# Side-chain swaps in a minibinder against a rhodanese domain-containing protein

The target is a rhodanese domain-containing protein from Dipodascaceae.

Target sequence: MASPEIVNWIQSTPEPSVKPSEKDYLEPSAVAELIRRSPKDIAIIDLRKNDFVGGKIKGAFNIPAQSIYHSVDDLYDLFDKAEKKEIIVHCVSSRDRATRTWGWLTDYKNSKGSGPEIFILKGGFNAFKAADGTNDLIDN

Starting minibinder: DEDEDEEEEDQFEQVLKFAIFIVIQMRGEGYSEDFRKEGRKIMNDFFDKYENNGGKGSKDDFREFVDKLAELVKKYKKKNQ

The predicted pose of the binder on its target:
Amino acid sequence: MASPEIVNWIQSTPEPSVKPSEKDYLEPSAVAELIRRSPKDIAIIDLRKNDFVGGKIKGAFNIPAQSIYHSVDDLYDLFDKAEKKEIIVHCVSSRDRATRTWGWLTDYKNSKGSGPEIFILKGGFNAFKAADGTNDLIDN
Amino acid sequence: DEDEDEEEEDQFEQVLKFAIFIVIQMRGEGYSEDFRKEGRKIMNDFFDKYENNGGKGSKDDFREFVDKLAELVKKYKKKNQ
């Protein structure tokens, strides 16, 4: 259930012009494979704030969604210049925070014409933690 | 050598964490356009060099980048006092 803070944030920030489809989601197993085989090629953004508990995915950057809206263009450019090929966003369940952030990043990428692909971790941190074979990819 | 690749990756990750911190600070209320423009220039100069070197950088390059961003933050704090 979204907290009052998240609801106010949704109401106070612009709606992105694009919404993700099924192809924009990565299963936990696909993200785990990217971490193991190509960690330099990816940037994982963990959007949790008050619910940033129970560990984090190895190598993820914790950037609360509430802090990201005004910096999304600069963050995209930073990861692009850092030669990241994929940006993966998630929150606890990847519903509101991850889909809005994905939309803003994708709107910016579309305005530029090129750069990293943007994906959502399907089911968020909860799904990743529950998936088979991911225990060694969680930093507590 | 795998140890050298892991050491450079760890150093680049630290550089990236600091750059992310600066990018977030640039979004805050009360930050000037001059701070944002100077910060972007420092980051662009570094990452253009990093890209031109095939995605590699020396310890001196990483240190110089961090020092330039730290000096920018100090300059802005002085101006606001």

All structures and changes in binding described here are computed predictions, unconfirmed by measurement.

## Trial 1: E51K

E51K on the target: a probable improvement. Glu51, on the binder's second helix, sits close to the like charge of the target's Glu83. Lysine rests against that glutamate and presumably relieves the repulsion. Nearby, the target's Lys81 trades a salt bridge with binder Asp48 for a hydrogen bond with binder Asn44. The variant becomes the running best.

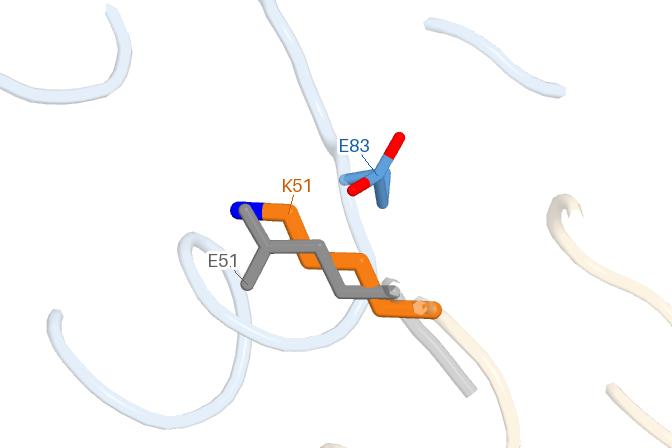
E51K beside the target's Glu83, with the old side chain in gray, the new one in orange and target residues in blue. Each close-up shows one of several predicted models, with close polar atoms joined by dashes; the description keeps to bonds found in a majority of the models.

## Trial 2: F12V/R36K

F12V/R36K versus the running best in predicted binding: advantage to the running best. On the binder's first helix, Phe12 reaches the target's Ala82, while the shorter valine does not. Binder Arg36 forms a salt bridge with the target's Asp74 that lysine fails to keep, despite its equal charge. Binder Asn44 also loses its hydrogen bond. Either swap could be responsible.

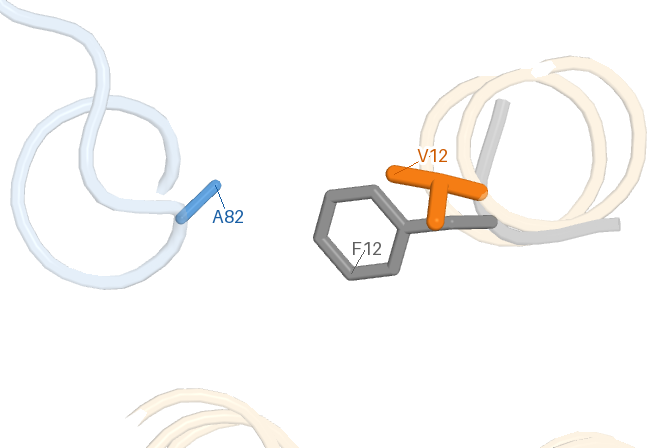
F12V with the target's Ala82.

## Trial 3: F12W/I24G

The F12W/I24G variant is predicted to engage the target far less strongly than the running best does. No reliable binding arrangement emerges, so the new contacts are unknown. Tryptophan adds bulk where binder Phe12 meets the target's Ala82. Glycine removes binder Ile24's nonpolar contact with the target's Ile63 and may also loosen the first helix.

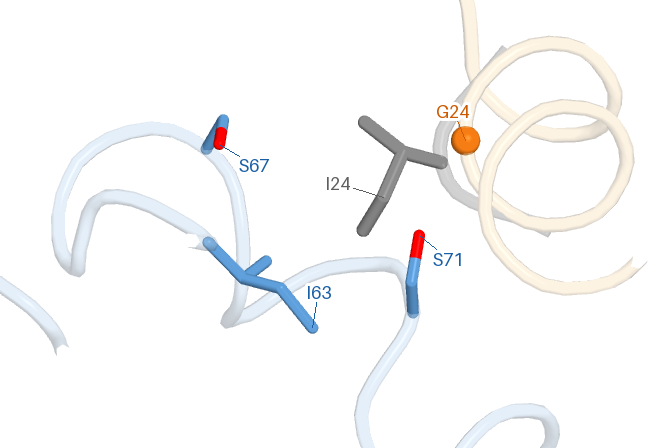
I24G with the target's Ile63, Ser67 and Ser71.

## Trial 4: E9A/K51D

E9A/K51D on the target: a probable impairment, and a large one. Alanine erases the salt bridge between Glu9, on the binder's first helix, and the target's Lys40. Aspartate at binder position 51 puts a negative charge back beside the target's Glu83. Both changes look electrostatically costly, though their shares cannot be separated.

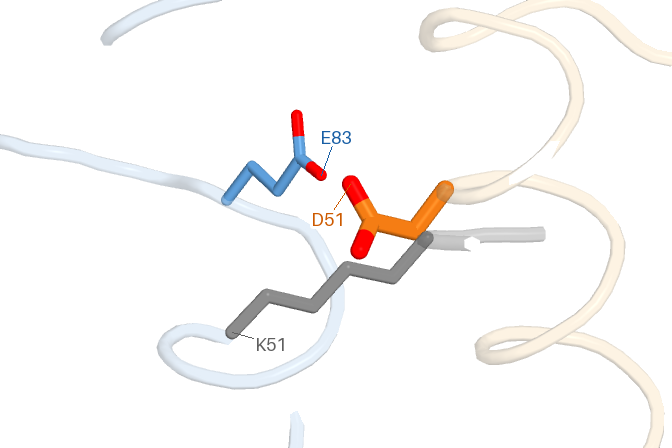
K51D beside the target's Glu83.

## Trial 5: L16R/F47Y

L16R/F47Y versus the running best in predicted binding: a wide advantage to the running best. The variant cannot be placed on the target with confidence. Binder Leu16 ordinarily nestles among the target's Phe61, Leu78, Phe79 and Ala82, a nonpolar setting likely to suit arginine poorly. Tyrosine adds a hydroxyl where binder Phe47 covers the target's Leu78, Lys81 and Ala82, but its own effect is unknown.

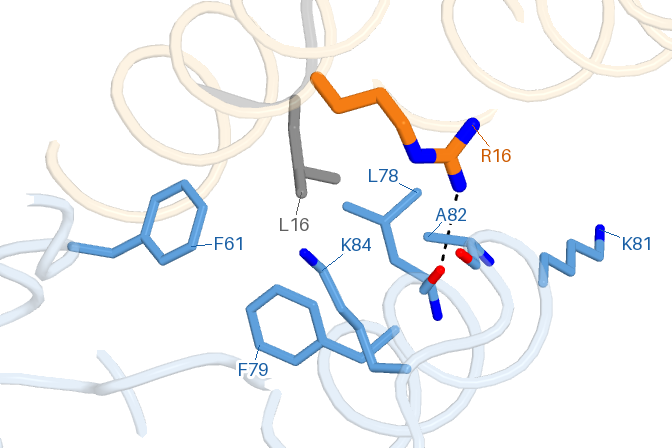
L16R among target residues including Phe61, Leu78, Phe79 and Ala82.

## Trial 6: I20V/F47K

The I20V/F47K variant is expected to bind far less strongly than the running best. Valine at binder position 20 keeps the target's Phe61, Ile63, Leu75 and Phe79 but no longer reaches Leu78. Lysine at binder position 47 leaves the target's Leu78 and Ala82 and pairs with Asp77.

Elsewhere, binder Glu13 gains a salt bridge to the target's Lys84, while binder Arg40 loses its own to Asp74. The new ion pairs apparently do not repay the losses, which include nonpolar cover over Leu78.

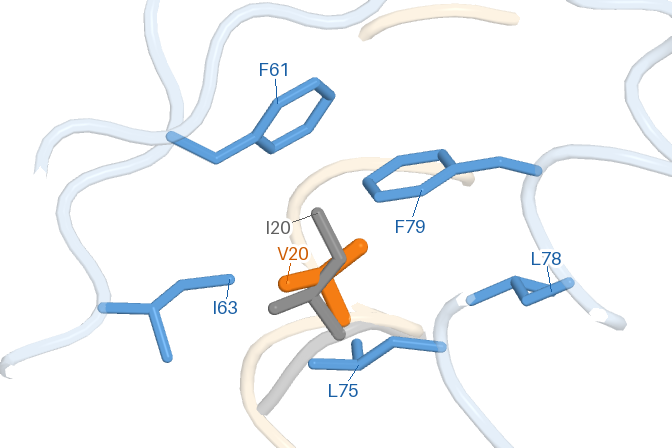
I20V with the target's Phe61, Ile63, Leu75, Leu78 and Phe79.

## Trial 7: N44F/F47L

N44F/F47L on the target: a probable improvement. On the binder's second helix, Phe44 gives up asparagine's hydrogen bond to the target's Lys81 and lies across Asp77, Leu78 and Lys81. The smaller binder Leu47 keeps Lys81 and Ala82 but releases Leu78.

Salt bridges also form from binder Arg40 to target Asp77 and from binder Asp48 to target Lys81, while binder Phe12 and Leu16 slip off Ala82. The new ring plausibly takes over covering Leu78, although neither swap is tested alone. This variant becomes the running best.

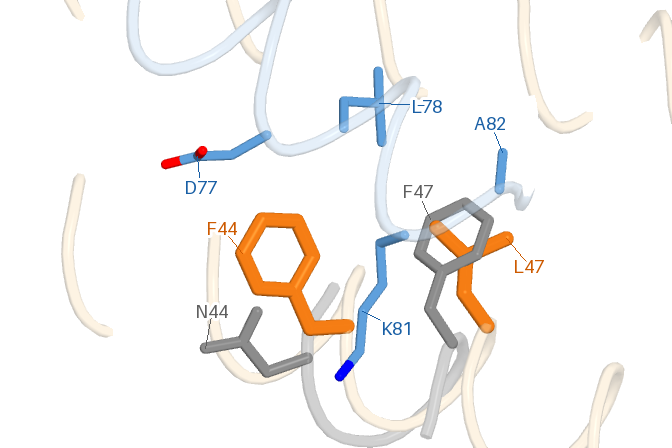
N44F/F47L with the target's Asp77, Leu78, Lys81 and Ala82.

## Trial 8: R40Y/K41A

R40Y/K41A versus the running best in predicted binding: a large advantage to the running best. Arg40, on the binder's second helix, bridges the target's Asp74 and Asp77. Neutral tyrosine touches and hydrogen-bonds to Asp74 alone, and binder Arg36 loses its hold on that aspartate. Binder position 41 makes no lasting contact with either side chain, so suspicion falls on the lost arginine.

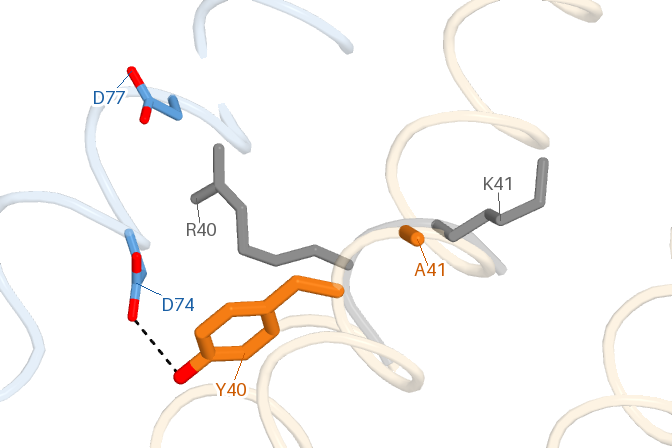
R40Y/K41A with the target's Asp74 and Asp77.

## Trial 9: R40Y/K51S

The R40Y/K51S variant is modelled as engaging the target far less strongly than the running best does. Its position on the target is too uncertain to yield contacts. The swaps remove the binder's positive charges facing the target's Asp74, Asp77 and Glu83, which plausibly leaves the second helix poorly matched to this acidic surface.

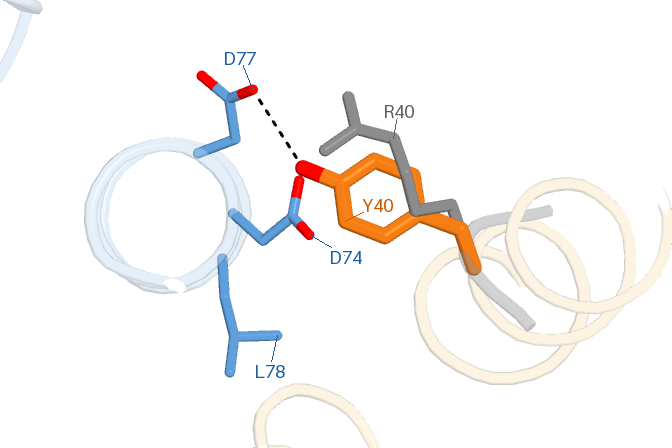
R40Y with the target's Asp74, Asp77 and Leu78.

## Trial 10: F44K/K51R

F44K/K51R on the target: a probable impairment, by a wide margin. Lysine at binder position 44 retains none of the ring's contacts with the target's Asp77, Leu78 and Lys81. Binder Arg51 keeps the positive charge but shifts from the target's Glu83 to Lys81. Binder Arg36 also parts from Asp74, and Arg40 from Asp77. Lost packing and disturbed ion pairs may both contribute.

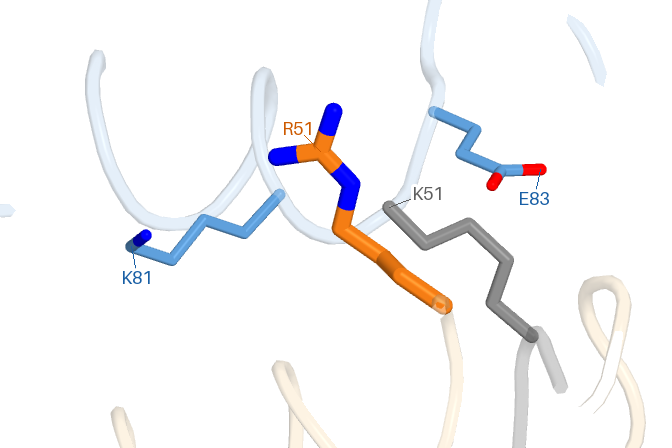
K51R with the target's Lys81 and Glu83.

## Trial 11: I24L/L47F

I24L/L47F versus the running best in predicted binding: advantage to the variant. Binder Leu24 meets the target's Ile63 as isoleucine does. The restored binder Phe47 reaches the target's Leu78 as well as Lys81 and Ala82, now with Phe44 one helical turn away. Binder Arg27 loses touch with the target's Ser71. Fuller nonpolar packing is a plausible explanation, but the credit cannot be divided. Both swaps enter the running best.

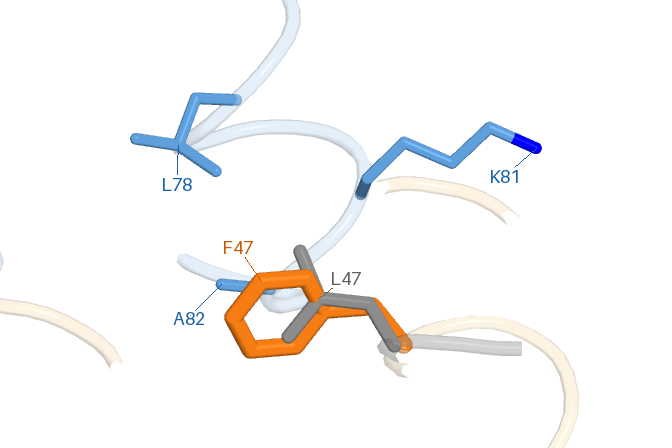
L47F with the target's Leu78, Lys81 and Ala82.

## Trial 12: R63K

The R63K variant is predicted to engage the target about as strongly as the running best does. Position 63 lies on the binder's third helix, where neither side chain holds on to the target, and the swap conserves charge. A new contact between binder Val23 and the target's Leu78 brings no evident benefit. Arg63 stays.

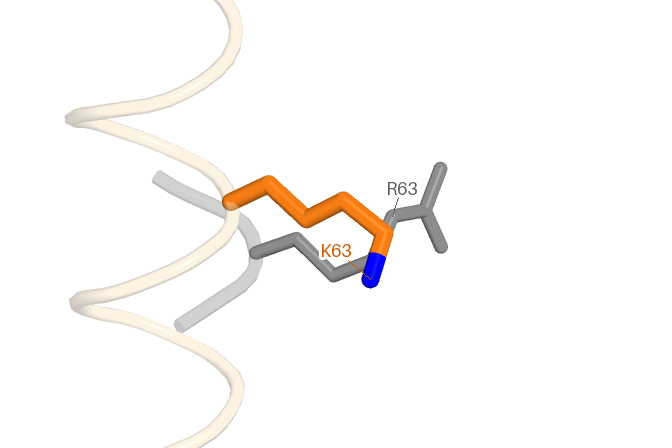
R63K, with no target residue near enough to be drawn.

## Trial 13: E13D/V15G

E13D/V15G on the target: a probable impairment. Binder Glu13 only grazes the target's Gly59, and aspartate loses even that. Binder position 15 has no persistent target contact before or after. The contacts therefore explain little. Both new residues are poorer helix formers and may unsettle the binder's first helix.

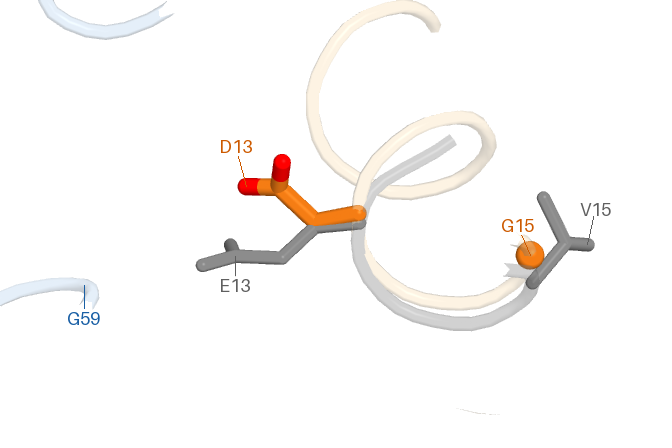
E13D/V15G with the target's Gly59.

## Trial 14: E13D/R40Y

E13D/R40Y versus the running best in predicted binding: the running best leads by far. Binder Asp13 brushes the target's Phe61 instead of Gly59, a marginal change. Binder Tyr40 again replaces the salt bridges to the target's Asp74 and Asp77 with a hydrogen bond to Asp74, and binder Phe44 draws away from Asp77. The disruption around these aspartates seems the likelier cause.

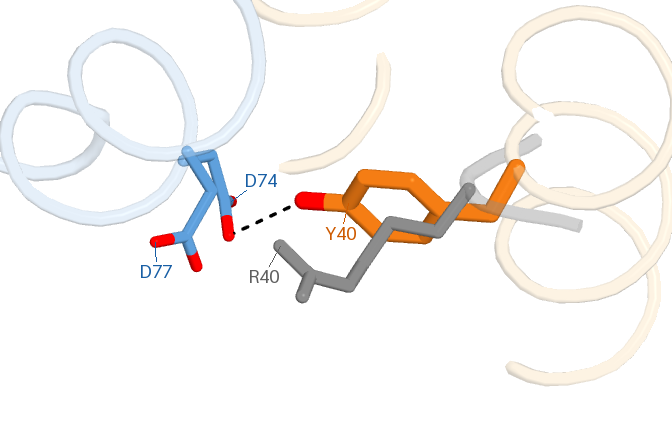
R40Y with the target's Asp74 and Asp77.

## Trial 15: R27W/K51L

The R27W/K51L variant is computed to bind far less strongly than the running best. Arg27, on the binder's first helix, lies against the target's His70, hydrogen-bonds to its backbone and forms a salt bridge with Asp74. Tryptophan preserves the His70 contacts but not the bridge. Binder Leu51 still touches the target's Glu83, now without a complementary charge. Contact alone seems insufficient at one or both sites.

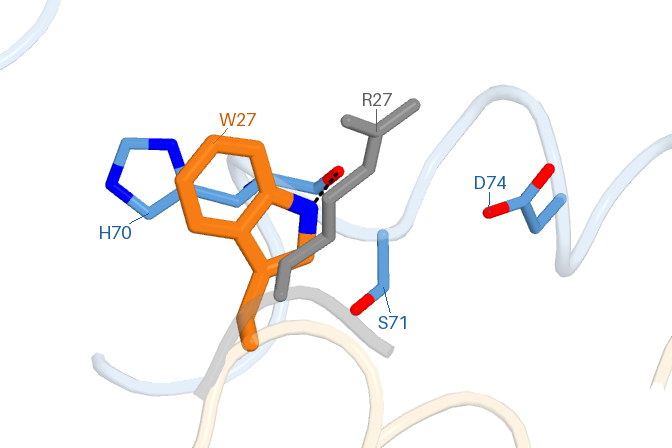
R27W with the target's His70, Ser71 and Asp74.

## Trial 16: R40Y

R40Y on the target: a probable impairment, and a severe one. Binder Tyr40 hydrogen-bonds to the target's Asp74, but the salt bridges to Asp74 and Asp77 are gone, and binder Arg36 sits less snugly against Asp74. Made alone, this swap suffices for a large predicted loss, so the earlier R40Y pairs say little about their partner swaps. These neighboring carboxylates appear to need a positive charge.

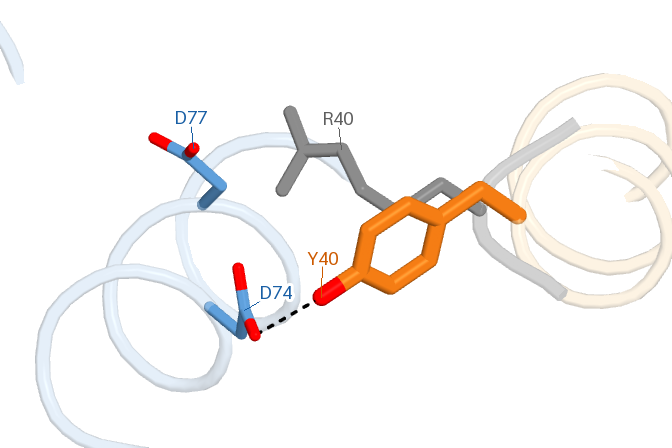
R40Y beside the target's Asp74 and Asp77.

## Trial 17: K51E

K51E versus the running best in predicted binding: advantage to the running best. Binder Glu51 still touches the target's Glu83 but brings like charges together again. This reversal of the first trial supports the inference that repulsion matters here, even with the rest of the interface revised.

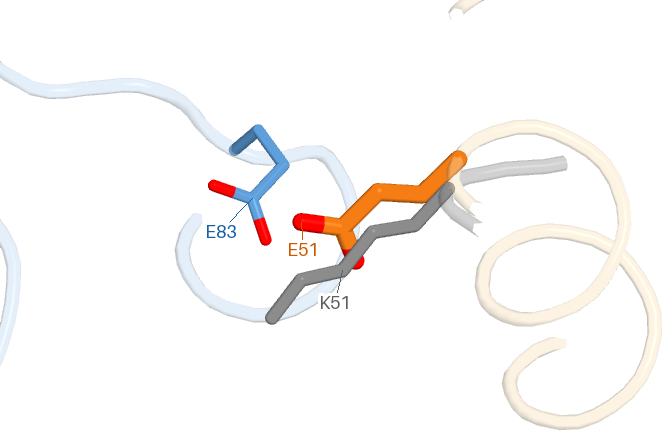
K51E beside the target's Glu83.

## Trial 18: L24D/F47L

The L24D/F47L variant is predicted to engage the target far less strongly than the running best does. Binder Asp24 abandons the target's Ile63 for a hydrogen bond to Ser67. Binder Leu47 keeps Lys81 but loses Leu78 and Ala82. Since an earlier running best carries Leu47, a charge beside the nonpolar Ile63 may be the greater burden, though this is not isolated.

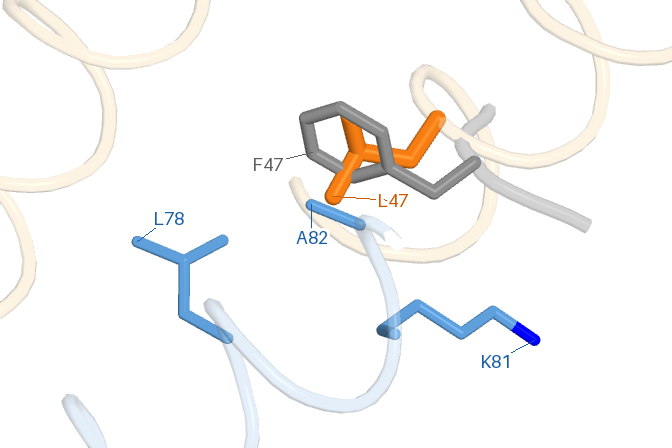
F47L with the target's Leu78, Lys81 and Ala82.

## Trial 19: A19M/I20E

A19M/I20E on the target: probably a major impairment. No dependable bound structure is found. Binder Ile20 normally sits among the target's Phe61, Ile63, Leu75 and Phe79, where burying a glutamate would likely be costly. Methionine may also crowd the spot where the small binder Ala19 meets the target's Leu78.

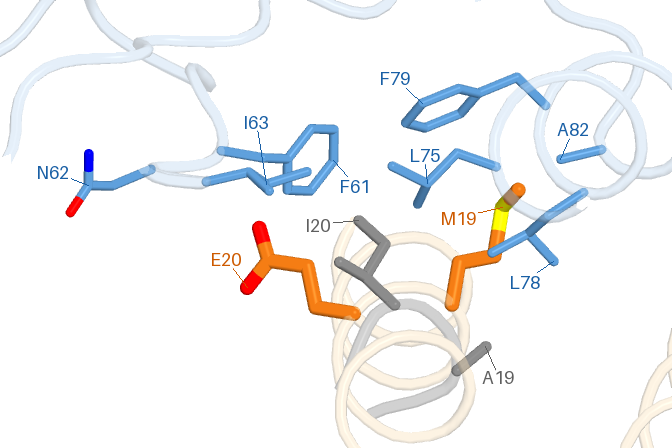
A19M/I20E laid onto the running best's pose, near target residues including Phe61, Ile63, Leu75, Leu78 and Phe79.

## The final design and what the target favors

The best design overall comes from trial 11 and differs from the start by I24L/N44F/E51K. Its interface is modelled with confidence, and its predicted binding is far better than the starting design's.

Final minibinder: DEDEDEEEEDQFEQVLKFAIFIVLQMRGEGYSEDFRKEGRKIMFDFFDKYKNNGGKGSKDDFREFVDKLAELVKKYKKKNQ

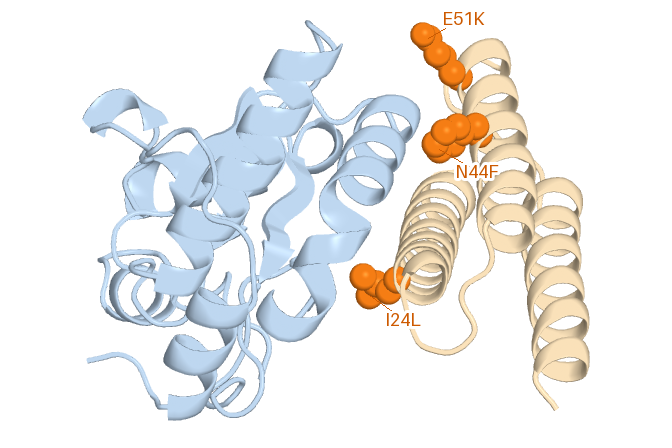
The final complex, with the target in pale blue, the binder in pale orange and side chains that differ from the start as orange spheres.

The predictions favor nonpolar side chains over the target's Phe61, Ile63, Leu75, Leu78, Phe79 and Ala82. The binder's first helix supplies Phe12, Leu16, a small Ala19, Ile20, Val23 and Leu24. Its second helix adds the rings of Phe44 and Phe47, which together cover the target's surface from Asp77 to Ala82.

Beside that patch, the predictions favor complementary charges. Binder Arg40 spans the target's Asp74 and Asp77, with binder Arg27 and Arg36 also pairing with Asp74. Binder Asp48 meets the target's Lys81, and binder Lys51 faces Glu83. The evidence is firmest for positions 40 and 51, each tested alone, while the other preferences rest on paired swaps and modelled contacts.

The predictions argue against tyrosine in place of binder Arg40 and an acidic residue at position 51. More tentatively, they disfavor charges at binder positions 16, 20, 24, 44 and 47, glycine within the first helix, and trading nonpolar cover for new polar contacts.